# A nanobody against a YpoC-like protein, one swap at a time

The starting design is a 116-residue nanobody, modelled against the end of a helix and nearby loops of a YpoC-like domain-containing protein from Bacillaceae. All structures and binding outcomes here are computed, not measured.

Target sequence: MKEMTLSIPLQLKDPFFFPDLKVRVDTSHIIPYEPFFAYEILYFNEESPGSLPWVDHEYFINNILKSWREGEECLKTLFNKRSKDTLPLMKKSIAQAYMLLYWSNSMPVILNSDITPIDSLSIKPVNAGERMSFIRINPTLFHSFVQLSQLFVEQHKQYAKSLALKRAREN

Starting nanobody: QLQLVESGGGLVQAGGSLRLSCTASGSTFLMGWFRQGPGKEREFVAYIFWSGGNTYYADSVKGRFTISRDNAKNTLYLQMNSLKSEDTAVYYCAANPAPLSPELVWGKGTRVTVSS

Numbering runs sequentially along each chain, without an antibody scheme. The binder's F29 and F49 rest on the target's Y43 and E46, where the helix gives way to a loop. The binder's Y47, N54 and Y56 line that loop, and its F34 meets target V55. Its N96, P99, L100 and P102 cover an adjoining patch that includes the target's Y43, F44, M107 and I110.

## Where the target's helix meets its loop

The first variant swaps F to L at position 49 of the binder, where the ring lies against the target's Y43, E46, E47 and P49. This variant is predicted to bind far less tightly than the starting design. It has no reliable bound pose, so its new contacts are unknown. Leucine is hydrophobic too, but probably cannot cover the same surface as a flat ring.

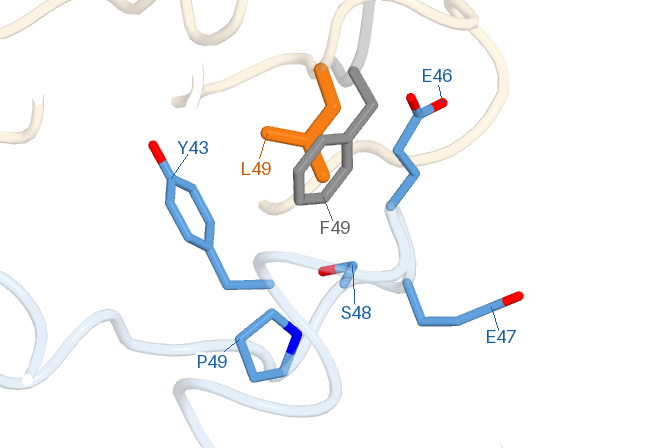
F to L at binder position 49, with the old side chain in gray, the new one in orange and target Y43, E46, E47, S48 and P49 in blue. Dashes in these pictures mark polar contacts in a single prediction; only those that persist from model to model count as bonds in the text.

Again from the starting design, F to N at position 49 replaces the same ring, which spans target Y43 to P49, with a small amide. The swap sharply impairs predicted binding. The binder again cannot be placed with confidence. Since neither a greasy nor a polar substitute serves, the ring's size and shape seem to matter, and F49 stays.

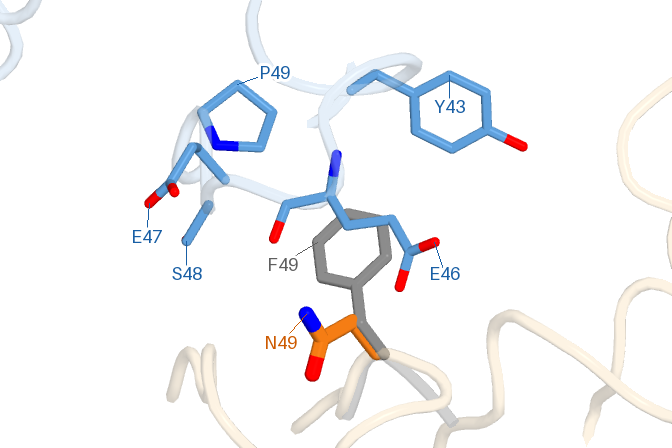
F to N at binder position 49, laid onto the earlier design's pose beside target Y43, E46, E47, S48 and P49.

Next is N to V at position 54, where the asparagine hydrogen-bonds to the backbone of target E46. Against the starting design, the prediction is far worse. No dependable pose emerges, but valine's side chain cannot form that bond, which may explain part of the loss.

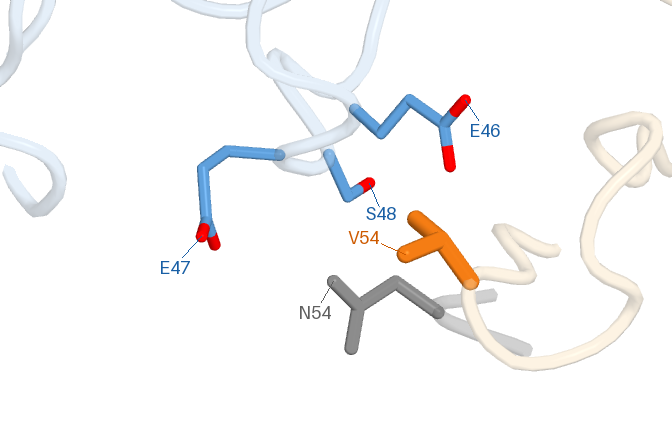
N to V at binder position 54, near target E46, E47 and S48.

S to F at position 51 changes a serine that only grazes target E46. With this swap, the binder is expected to bind much less tightly. The modelled placement is too uncertain to show why. A large ring may crowd the target's acidic loop or distort the binder's own.

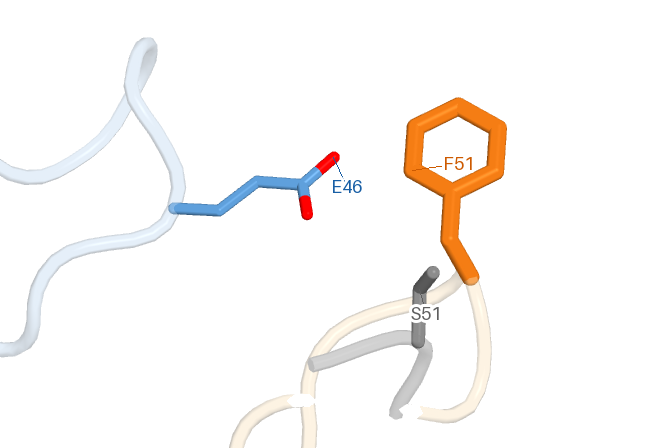
S to F at binder position 51, beside target E46.

F to W at position 29 exchanges the ring resting on target Y43 and E46 for a larger aromatic. According to the prediction, this variant binds far worse than the starting design. There is no trustworthy pose to inspect, though a reasonable guess is that tryptophan's two fused rings do not fit here.

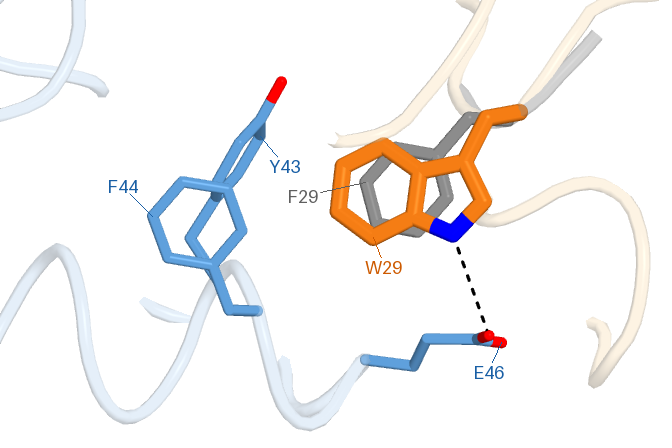
F to W at binder position 29, with target Y43, F44 and E46.

N to K at position 54 puts a positive charge in place of the amide bonded to the backbone of target E46. What this does, in the model, is reduce binding, so the starting design remains the best so far.

The lysine lies against target E47 and forms a salt bridge with it. The binder's S51 also gains a hydrogen bond to target E46, and its Y56 and L104 reach target S48 and V55, respectively. However, the asparagine's backbone bond is gone, binder F49 leaves target P49, and binder P99 loses its hydrogen bond to target Y43. Taken with the valine result, this suggests that the short amide suits the spot better than either a nonpolar group or a complementary charge.

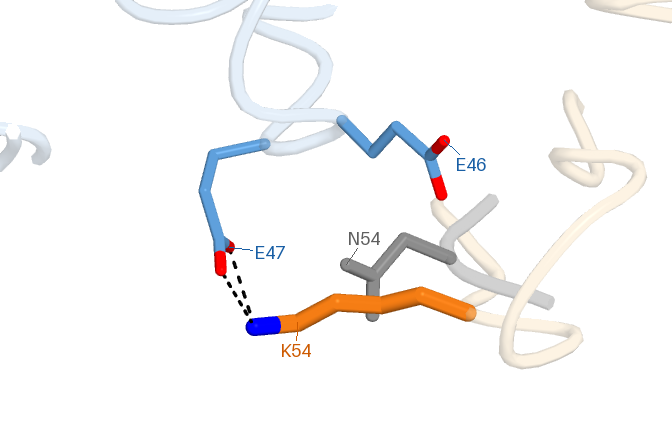
N to K at binder position 54, next to target E46 and E47.

## Along the target's loop, from E46 to V55

N to Y at position 96 replaces an asparagine that hydrogen-bonds to target Y43. This variant is predicted to bind more tightly than the starting design, and it becomes the best design so far. The tyrosine gives up that bond and settles against target V55. Covering a nonpolar side chain with a ring is probably worth more here than a polar contact that competes with water.

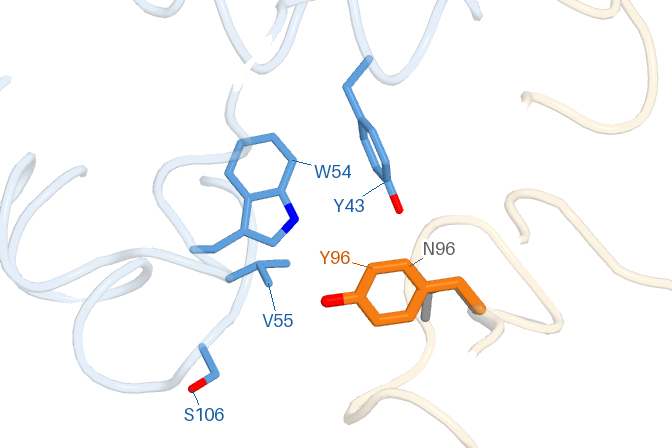
N to Y at binder position 96, among target Y43, W54, V55 and S106.

With Y96 carried forward, the next swap is Y to L at position 47. This tyrosine hydrogen-bonds to target S48 and to the backbone of G50, which it also leans on. Made in the best design so far, the change severely weakens predicted binding and is dropped. No convincing pose remains. Leucine has neither the reach nor the hydroxyl of tyrosine, so it presumably cannot hold the loop in the same way.

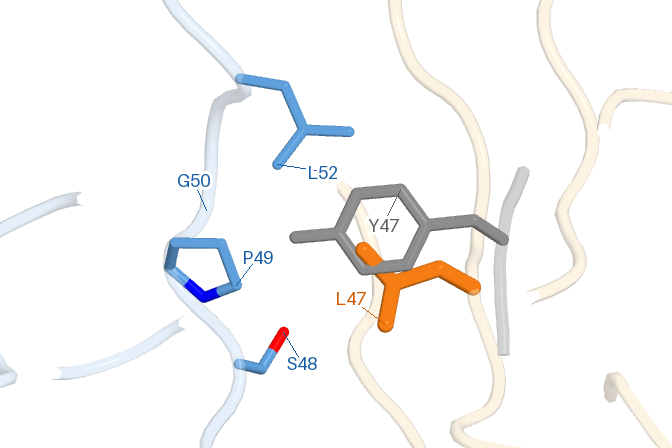
Y to L at binder position 47, with target S48, P49, G50 and L52.

G to K at position 52 adds a long, charged side chain where glycine only brushes target E46. Compared with the best design so far, computed binding is better, and K52 is kept.

The lysine hydrogen-bonds to the backbone of target N45 and forms a salt bridge with E47. It also rests against target E46 and bonds to it through its own backbone. Nearby, binder N54 gains a hydrogen bond to target E47, and the backbone of binder T55 gains one to target S48. Closer engagement of this polar stretch likely explains the gain, though this variant alone cannot say which contact matters.

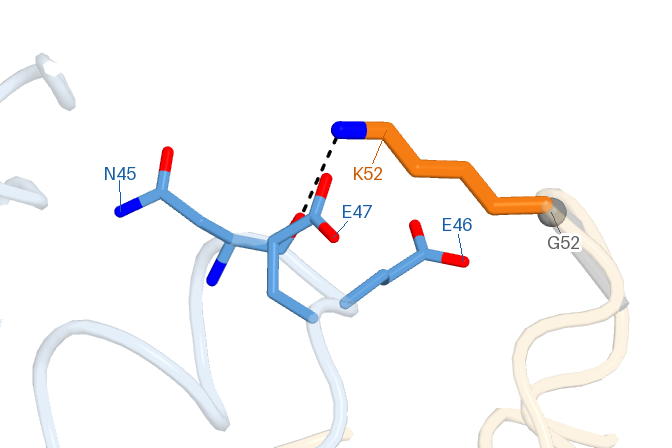
G to K at binder position 52, beside target N45, E46 and E47.

## The patch around the target's Q11

On the design carrying Y96 and K52 comes L to N at position 100, where leucine touches target Q11, F44 and I110. With this swap, the binder is expected to bind more tightly, making it the best design so far.

The asparagine hydrogen-bonds to target Q11 and sits against I110 and I115. Binder P102 picks up contact with target M107, while the backbone bonds from binder T55 and P99 to target S48 and Y43 disappear. The amide may help by giving Q11 a polar partner while still fitting beside the isoleucines.

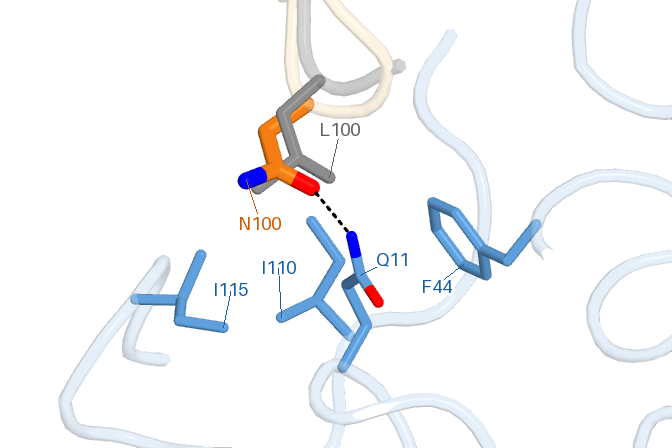
L to N at binder position 100, with target Q11, F44, I110 and I115.

## Beside the target's E46, E47 and S48

With N100 also in place, T to Q at position 55 lengthens a side chain that only skims target S48. According to the prediction, this variant binds about as well as the best design so far. Glutamine makes the same faint contact, which suggests that neither side chain contributes much. T55 stays.

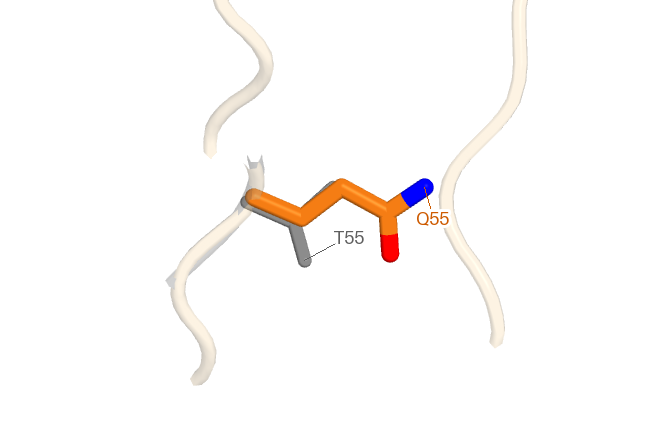
T to Q at binder position 55, with no target residue close enough to be drawn.

K to S at position 52 shortens the residue that bonds to target N45 and E46 and pairs with the charge of E47. What this does, essentially, is leave predicted binding as it was, and K52 is retained.

Serine lacks the salt bridge and the bond to target N45. It keeps the packing and the bond from its own backbone to target E46, and adds a bond to that residue's backbone. The advantage over glycine therefore seems not to require a positive charge, and may come from the hold on E46 that lysine and serine share.

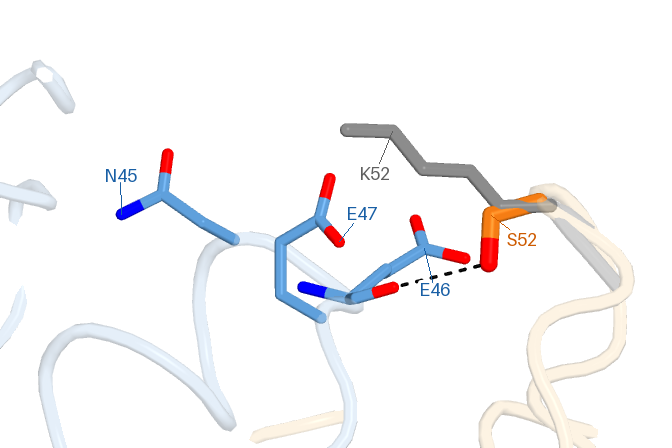
K to S at binder position 52, beside target N45, E46 and E47.

## The target's M107 and the stretch from S48 to V55

P to A at position 102 replaces a proline lying against target M107. This variant is predicted to bind about as tightly as the best design so far, and it is not carried forward. Alanine touches the same methionine, so a small nonpolar side chain appears to be enough.

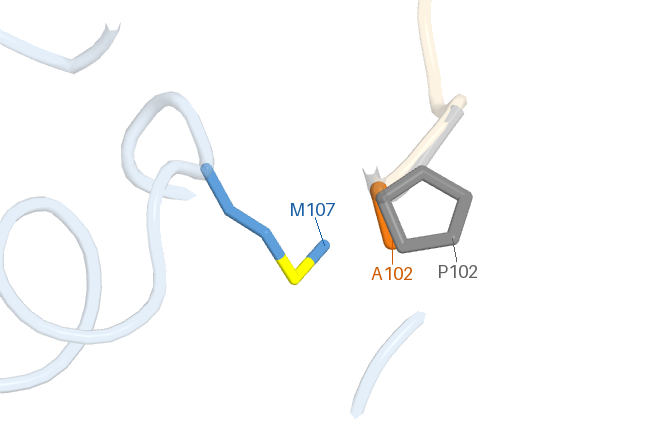
P to A at binder position 102, next to target M107.

Y to Q at position 96 substitutes a flexible amide for a ring that now contacts both W54 and V55 of the target. Introduced into the best design so far, the swap impairs modelled binding.

Glutamine makes only a glancing contact with target Y43, and binder N100 loses its bond to target Q11. Binder F49 gains contact with target S48 and binder P99 recovers its backbone bond to target Y43, apparently without making up the difference. Both amides tried at position 96 trail tyrosine, which points to the value of its packing.

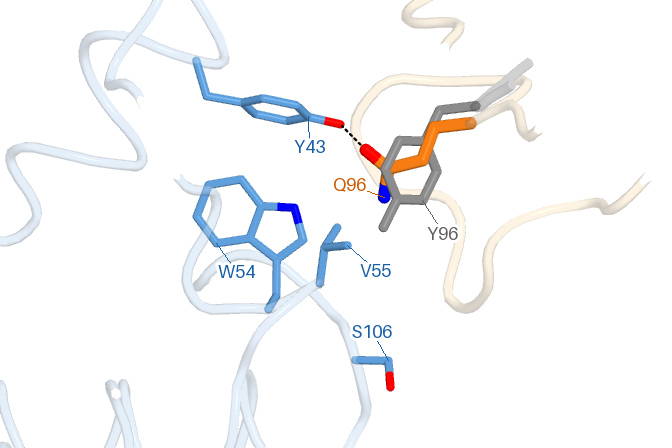
Y to Q at binder position 96, among target Y43, W54, V55 and S106.

Y to V at position 47 puts a short, branched side chain where tyrosine bonds to target S48 and the G50 backbone and lies against G50 and L52. Relative to the best design so far, the prediction is far worse.

Valine makes no consistent contact with the target. Binder Y96 loses target V55 and gains Y43, and binder P102 loses target M107. New hydrogen bonds from binder T55 and Y56 to target S48 and G50 do not appear to compensate. As with leucine, the likely problem is the missing ring and hydroxyl, though neither swap separates their roles.

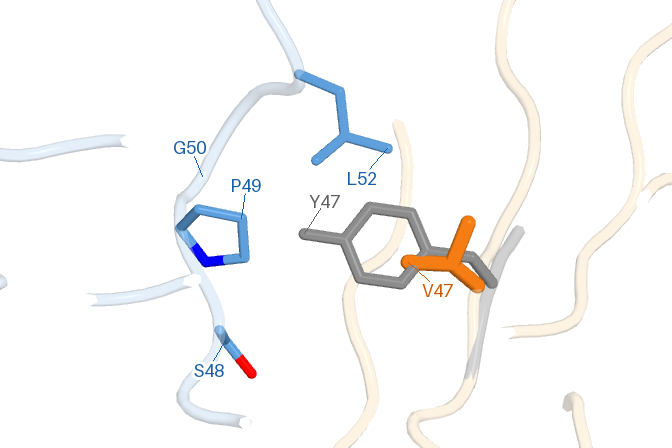
Y to V at binder position 47, with target S48, P49, G50 and L52.

## The whole interface

The best design overall carries three swaps: G to K at position 52, N to Y at position 96 and L to N at position 100. It is predicted to bind far better than the starting design, and its interface is modelled with confidence.

Final nanobody: QLQLVESGGGLVQAGGSLRLSCTASGSTFLMGWFRQGPGKEREFVAYIFWSKGNTYYADSVKGRFTISRDNAKNTLYLQMNSLKSEDTAVYYCAAYPAPNSPELVWGKGTRVTVSS

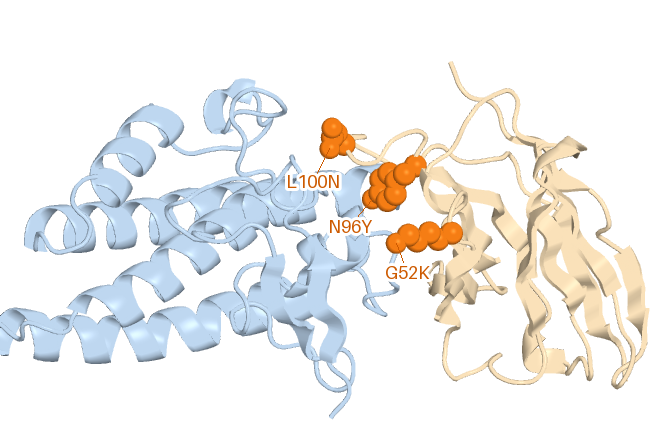
The final complex, with the target in pale blue, the binder in pale orange and the side chains that differ from the start as orange spheres.

The predictions favor a binder with well-fitted aromatics: phenylalanines at 29 and 49 against the target's Y43 and E46, tyrosine at 47 bonding to target S48 and G50, and tyrosine at 96 against target W54 and V55. Around them, they favor specific polar contacts: asparagine at 54 for the backbone of target E46, lysine or serine at 52 for that same glutamate, and asparagine at 100 for target Q11. Binder positions 55 and 102 each tolerate the one alternative tried.

They argue against smaller, nonaromatic residues at binder positions 47, 49 and 96, against extra bulk at 29 or 51, and against valine or lysine at 54. Although the target's loop is acidic, predicted binding seems to depend more on fitting its shape and hydrogen-bonding groups than on adding a salt bridge.